Side-chain preferences of a minibinder against a winged helix-turn-helix regulator

Target, a winged helix-turn-helix transcriptional regulator from Alphaproteobacteria: MMEAEIFKALADPTRRAIFEKLADGRMNASSLRDGMDISQPAMSQHLAVLCQAKLVRQERQGRFVNYEVDPDGLALIAGWLAKYRAYWPARIDALKTLLKDMDQ

Starting design, an 88-residue minibinder: SEHERARRMLARALENYQATTAVLSRKISRALRLVRELERESDERRRQALIRAIKAIFFDVIEKSWAVDAEADRAAERARDVLRRERQ

Co-folded model of the target and the binder:
Amino acid sequence: MMEAEIFKALADPTRRAIFEKLADGRMNASSLRDGMDISQPAMSQHLAVLCQAKLVRQERQGRFVNYEVDPDGLALIAGWLAKYRAYWPARIDALKTLLKDMDQ
Amino acid sequence: SEHERARRMLARALENYQATTAVLSRKISRALRLVRELERESDERRRQALIRAIKAIFFDVIEKSWAVDAEADRAAERARDVLRRERQ
């Protein structure tokens, strides 16, 4: 479930661009839109998806709302990637078996 | 021949897959270390530098793993198709 949400959240190039901008520091939605050709409602939807995936969190600073990378999300992603790499040996073995089949 | 071309494509995809995943495995280990450092870091400037470094590793790993998975999938599909036709 969590890994599917993370993949879905980062499958969109616009959401990846937003996440990259936020890795450089906190930003509000207006600043995030700068240089991106998307509407304010579209940006709000992208941020909601990123927040639901726990990749981004909202930080209220007075009456201003900023967004930032969620450190808890980074730990979750790192843990997920560590589990994901465990599948690489099995994939390698499957490819080796197929290559052997081609040589028979 | 079609068989030999498919075989060479698969062999190259496998070689790339092994080399790429070995590099990415080390990068994942580095990201895990940086996350632990971030958990201990209280200085905001240093925290932001760690966040940037961790993020860069994540995107690099995700992008490269997707690319090498796609290459392997294409090569494997082609190889399976050739073998299937030969066994009819």

The binder lays two helices along a mostly helical site. Target Leu95, Leu98, Leu99 and Met102 form a nonpolar patch at one end, Leu81, Tyr84, Arg85, Trp88 and Arg91 line the middle, and Phe19, Glu20, Val69 and Leu74 lie toward the other end. All structures and binding effects described here are computed, and none is measured. Each mutant is made from and compared with the working design, the best so far, and its mutations are carried forward only if it ranks higher.

R7K changes binder Arg7, which rests against target Leu99 and Met102 and forms a salt bridge with Asp103. The mutant is classified as affinity-neutral in the prediction. Lysine loses the Leu99 contact but keeps the other two, suggesting that either long, positive side chain can serve here.

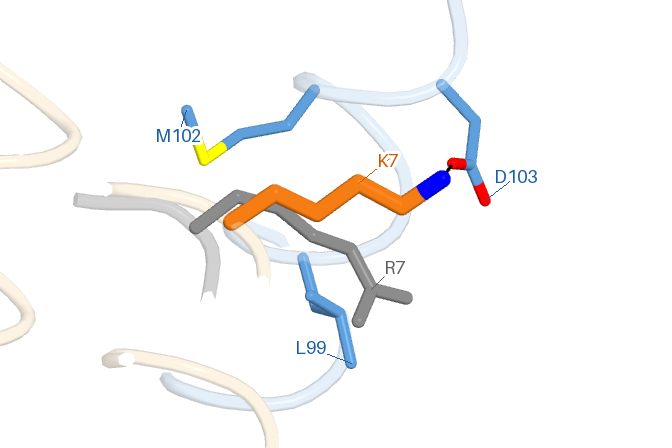
R7K beside target Leu99, Met102 and Asp103, with the old side chain gray, the new one orange and target residues blue. These views use one predicted model apiece and draw its polar contacts as dashes; the text counts only contacts that most of the models share.

L24N+I28L alters the first helix, where binder Leu24 touches target Trp88 and binder Ile28 sits among target Leu81, Ala82, Arg85 and Trp88. The predicted affinity about equals that of the working design. The asparagine still meets Trp88, while the new leucine retains only Leu81 and Arg85. Binder Ile62 gains contact with target Trp80 and Leu81, perhaps offsetting losses here and around target Leu74.

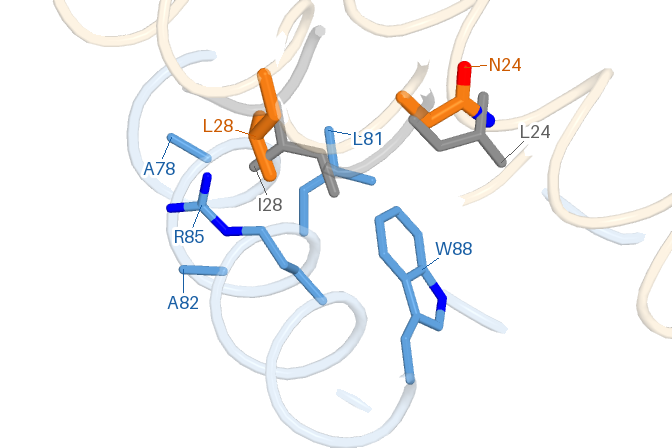
L24N+I28L with target Leu81, Ala82, Arg85 and Trp88.

D69A+A72L falls in the second helix. Binder Asp69 hydrogen-bonds to target Tyr84 and pairs with Arg91, and binder Ala72 touches target Leu95. Checked in silico, the pair looks like a wash. The new alanine only grazes Arg91, and the leucine stays against Leu95. Either the aspartate's polar bonds are dispensable here or the larger leucine compensates for them.

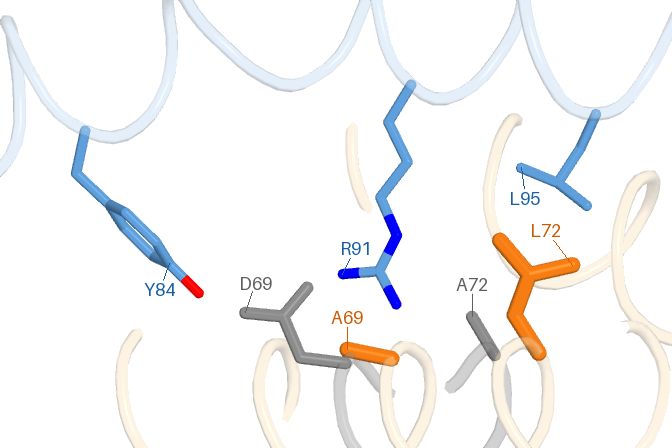
D69A+A72L with target Tyr84, Arg91 and Leu95.

L38W+F59Y enlarges binder Leu38, which skims target Pro71 and Leu74, and binder Phe59, which lies against target Leu10, Phe19 and Glu20. The computed verdict is neutral for binding. Tryptophan settles onto Pro71 and Leu74, while tyrosine leaves Leu10 and Phe19 and hydrogen-bonds to the backbone of target Arg16. With nonpolar contacts also lost elsewhere, the gains and losses may cancel.

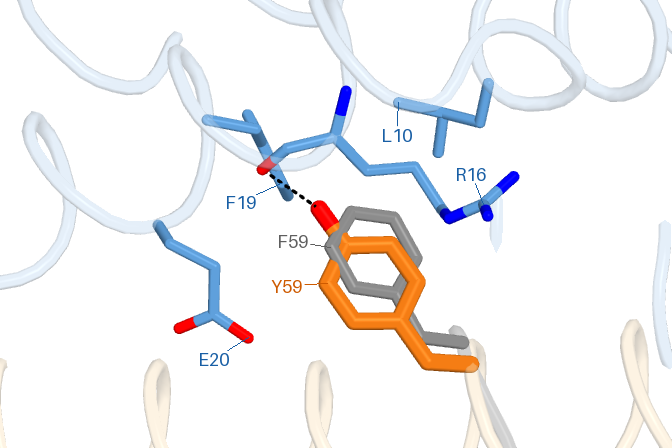
F59Y with target Leu10, Arg16, Phe19 and Glu20.

L14M replaces binder Leu14, a first-helix residue in contact with target Leu95 and Lys96. Its predicted classification is affinity-neutral. Methionine keeps both neighbours and also reaches target Leu99, but leucine apparently covers this patch well enough already.

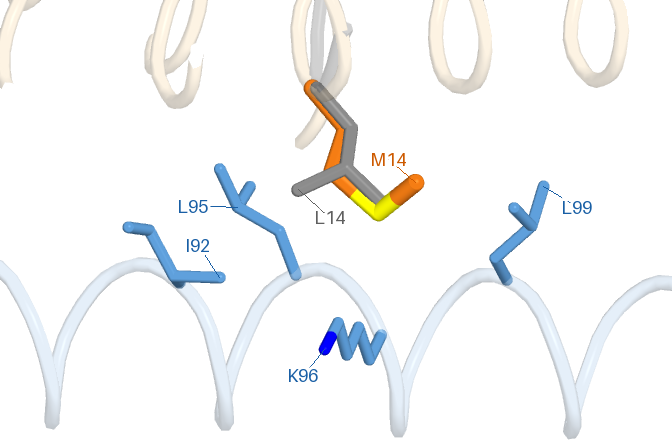
L14M with target Ile92, Leu95, Lys96 and Leu99.

L32M+V35L changes binder Leu32 and Val35, which face target Ala78 and Ala75 respectively. The modelled affinity is level with that of the working design. Methionine shifts to target Ala82 and leucine to target Leu74, which seems to exchange one set of modest nonpolar contacts for another. The starting sequence remains the working design.

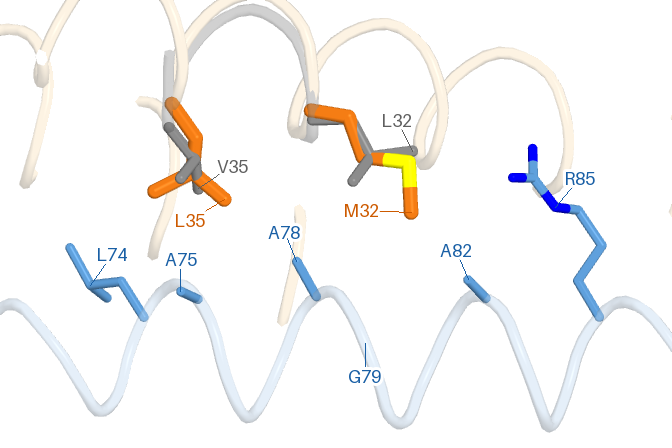
L32M+V35L with target Leu74, Ala75, Ala78 and Ala82.

F58E+A72L replaces binder Phe58, lodged among target Leu74, Ile77, Ala78 and Leu81, and binder Ala72, next to target Leu95. In silico this looks like an upgrade, and both mutations enter the working design. Glutamate keeps contact with Leu74, Ile77 and Leu81 and adds a hydrogen bond to the Ala78 backbone, while leucine touches target Arg91 as well as Leu95. An acid is unusual in such nonpolar surroundings, but its methylene groups may supply packing while its tip finds a polar partner. This mutant alone cannot apportion the gain.

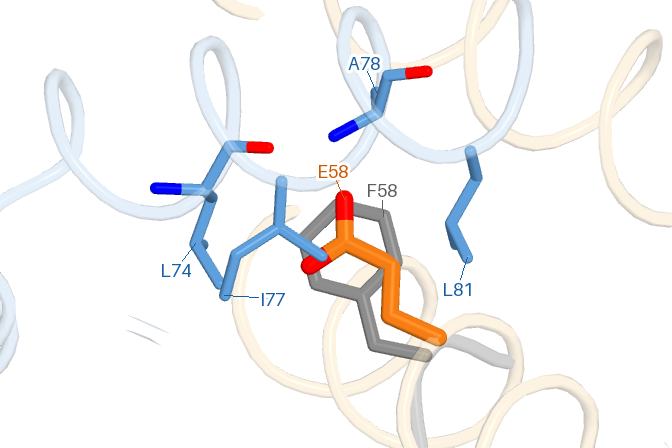
F58E with target Leu74, Ile77, Ala78 and Leu81.

E58F+I62M returns binder Glu58, with its bond to target Ala78, to phenylalanine and changes binder Ile62, which touches target Phe7. The pair is predicted to be destabilizing for binding and is not kept. The ring meets target Leu10, Ile77 and Leu81, and methionine spans target Phe7 and Trp80. The backbone bond disappears, as does a salt bridge from binder Lys55 to target Glu20. These polar losses could explain the decline, although the methionine may contribute.

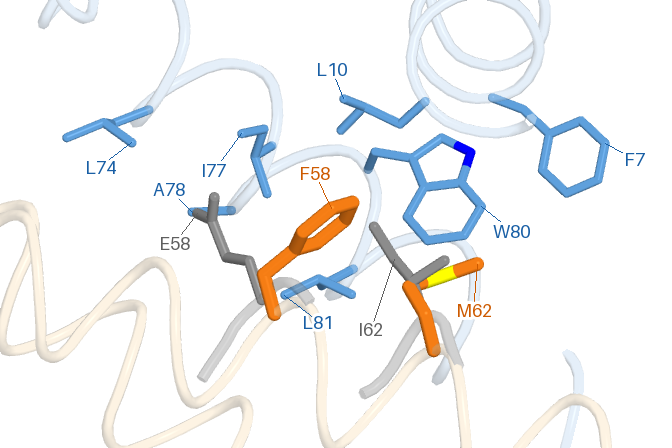
E58F+I62M with target Phe7, Leu10, Ile77, Ala78, Trp80 and Leu81.

L32A shortens binder Leu32, which leans on target Ala78. The mutant is computed to be affinity-neutral. Alanine makes no lasting contact with the target, so the leucine probably contributes little.

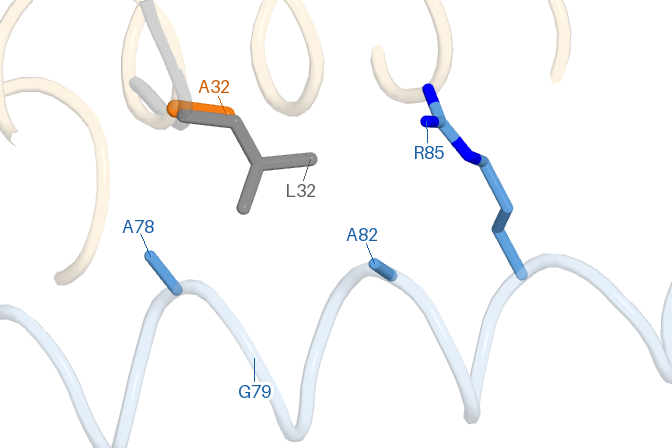
L32A with target Ala78, Gly79, Ala82 and Arg85.

E58A+D69I removes two binder acids: Glu58, bonded to target Ala78, and Asp69, bonded to target Tyr84 and Arg91. The expected affinity trails that of the working design, so both acids stay. Alanine scarcely reaches target Ile77 and Leu81, and isoleucine only brushes target Tyr84, Trp88 and Arg91. Since losing Asp69 is tolerated in D69A+A72L, the space left at position 58 is a plausible cause, though it is not isolated.

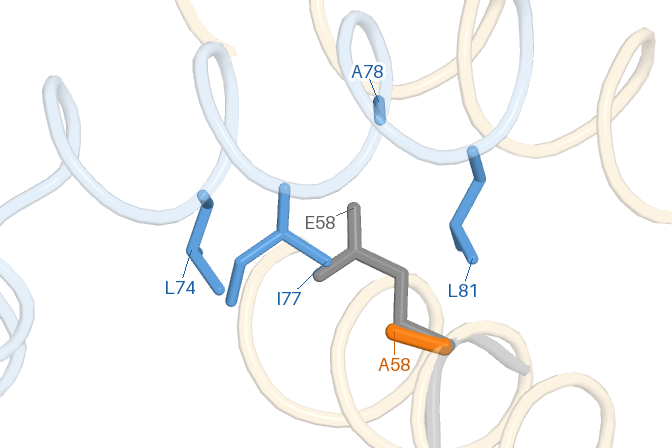
E58A with target Leu74, Ile77, Ala78 and Leu81.

E39Y+E44D flanks the turn between the binder's helices, where Glu39 has no consistent target partner and Glu44 lies just within reach of target Arg26. The computational check indicates an upgrade, and both mutations are carried forward. Tyrosine covers target Pro71 and Ala75 and hydrogen-bonds to Asp72, while the shorter aspartate forms a salt bridge with Arg26. Together they appear to extend the interface at a lightly used edge.

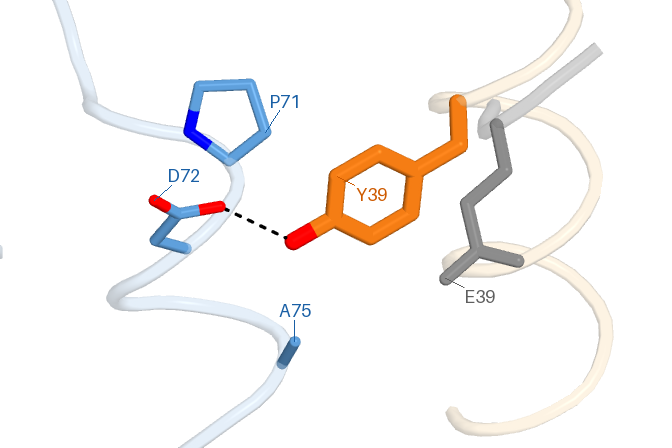
E39Y with target Pro71, Asp72 and Ala75.

I28V+R80K trims binder Ile28, in its niche of target Leu81, Ala82, Arg85 and Trp88, and binder Arg80, alongside target Leu98. The predicted verdict is neutral for binding. Valine gives up only Trp88 and lysine still meets Leu98, so these conservative changes seem to preserve enough of the packing.

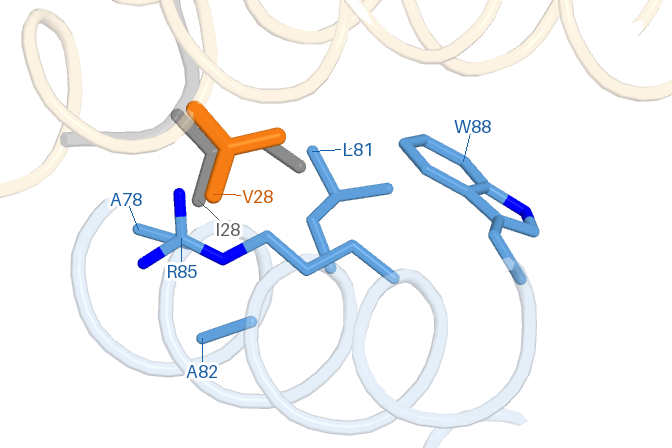
I28V with target Leu81, Ala82, Arg85 and Trp88.

D69L+D73Q replaces binder Asp69 and Asp73, which both pair with target Arg91, the former also bonding to target Tyr84. The prediction classifies the mutant as affinity-reducing, and it is set aside. Leucine lies against target Tyr84 and Trp88, while glutamine finds no regular partner. Arg91 loses both salt bridges, and the new nonpolar contact apparently does not make up the difference.

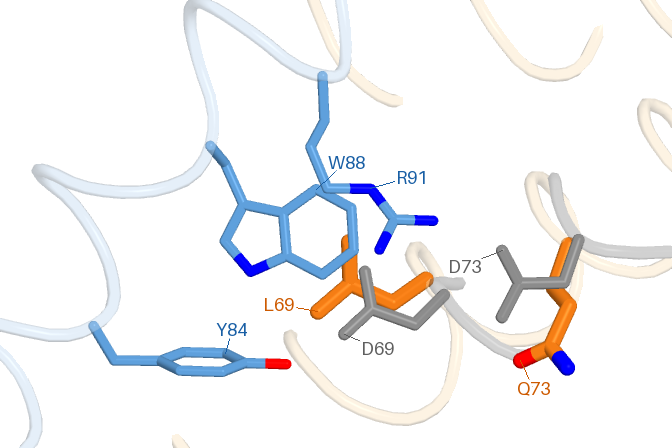
D69L+D73Q with target Tyr84, Trp88 and Arg91.

R7Y+I51E affects both ends of the interface. Binder Arg7 touches target Leu99 and Met102 and pairs with Asp103, while binder Ile51 nestles among target Ala23, Val69 and Leu74. The predicted affinity falls far below that of the working design, and neither mutation is kept. Tyrosine retains the arginine's neighbours without the salt bridge, glutamate holds only Leu74, and binder Asp44 loses its bridge to target Arg26. A charge in the nonpolar recess around position 51 is probably costly, but either mutation could contribute.

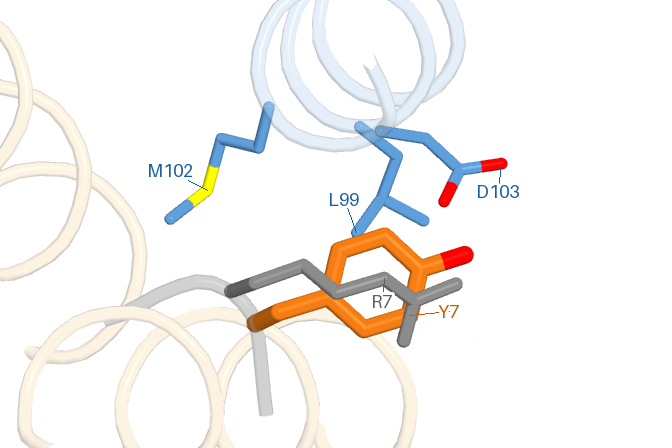
R7Y with target Leu99, Met102 and Asp103.

L72A restores the original alanine in place of binder Leu72, which touches target Leu95. In silico the change looks like a wash, and leucine stays in the working design. Alanine still meets Leu95, and binder Tyr17 gains contact with target Trp88, Arg91 and Leu95. Bulk at position 72 seems unnecessary, which points to F58E as the likelier source of the gain from F58E+A72L.

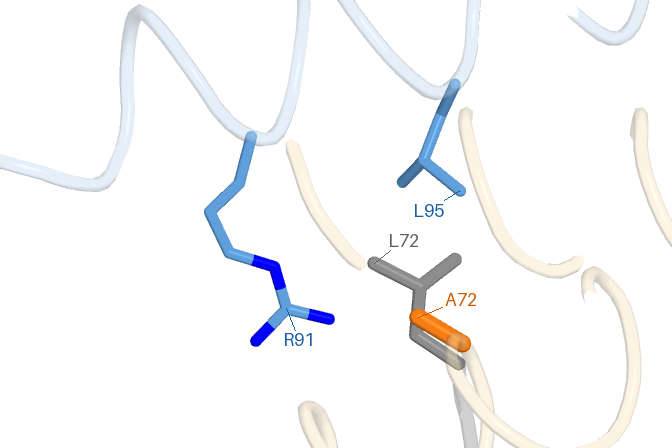
L72A with target Arg91 and Leu95.

A56D puts an acid in place of binder Ala56, a second-helix residue with no persistent target contact. The computed verdict is stabilizing for binding, and the mutation joins the working design. The aspartate lies near the like charge of target Glu20, so its own contacts do not explain the result. An indirect effect is possible, since binder Gln48 trades a hydrogen bond to the backbone of target Gly25 for bonds to the backbones of Leu22 and Ala23.

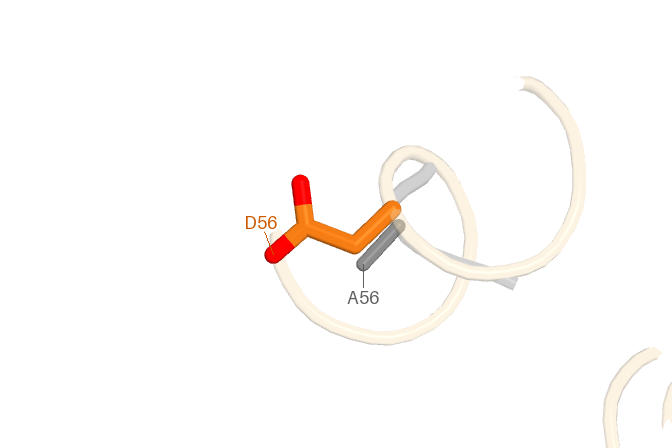
A56D, with no target residue near enough to be drawn.

L14Y introduces a ring at binder Leu14, which now touches target Ile92, Leu95 and Lys96. The modelled classification is affinity-neutral. Tyrosine keeps these contacts and adds target Leu99, but binder Arg7 and Ala11 lose that same residue, suggesting that coverage is merely redistributed.

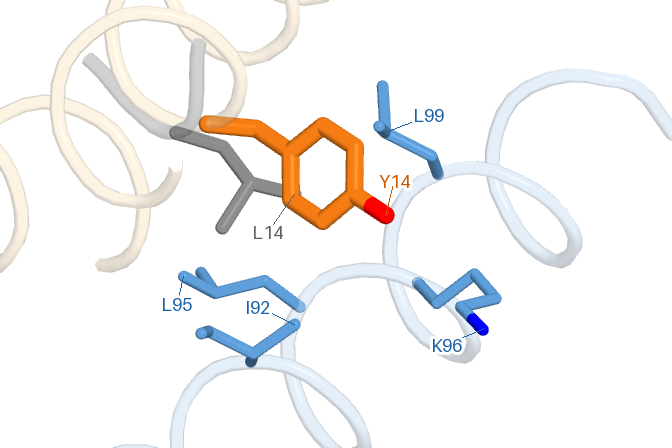
L14Y with target Ile92, Leu95, Lys96 and Leu99.

L72Y enlarges binder Leu72, opposite target Leu95. The predicted affinity roughly matches that of the working design. Tyrosine keeps Leu95, lies along target Arg91 and hydrogen-bonds to its backbone, while binder Leu14 loses target Ile92. As alanine, leucine and tyrosine fare alike, position 72 appears permissive.

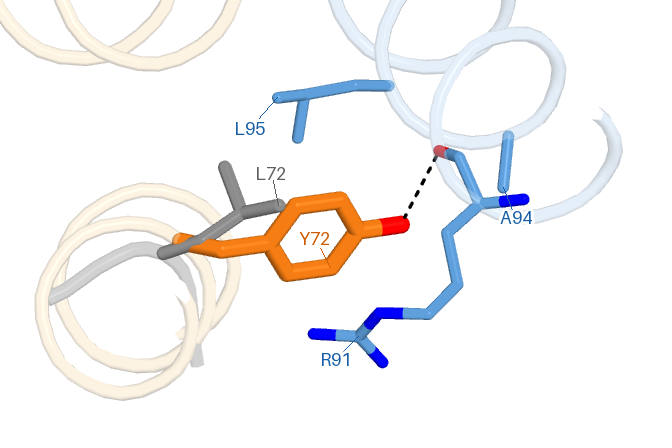
L72Y with target Arg91, Ala94 and Leu95.

The best design in the series carries E39Y+E44D+A56D+F58E+A72L. It ranks far above the start in predicted binding, and its interface is modelled with confidence.

Final design: SEHERARRMLARALENYQATTAVLSRKISRALRLVRELYRESDDRRRQALIRAIKDIEFDVIEKSWAVDAELDRAAERARDVLRRERQ

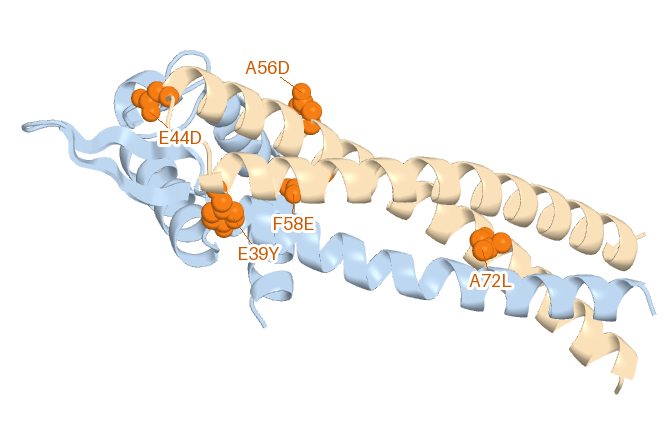
The final complex, with the target pale blue, the binder pale orange and the side chains that differ from the start as orange spheres.

Against this target, the predictions favor a long nonpolar face supported by well-placed polar groups. Binder Leu10, Leu14, Ala79 and Leu83 cover the target patch from Leu95 to Met102, binder Ile28 meets target Leu81 and Trp88, and binder Ile51 meets target Val69 and Leu74. At binder position 58, the favored designs have glutamate, which both packs and bonds to the target backbone. They also have tyrosine at 39 with aspartate at 44, a pair tested only together, and aspartate at 56, whose benefit is unexplained. They retain a positive side chain at 7 for target Asp103 and acids at 69 and 73 for target Arg91.

Binder positions 14, 32 and 72 tolerate side chains of varied size, and extra contacts there bring no predicted advantage. The changes to avoid, each inferred from double mutants, are removing both acids facing target Arg91, replacing binder Glu58 with alanine or phenylalanine, and above all placing an acid at binder position 51 while giving up the positive charge at 7.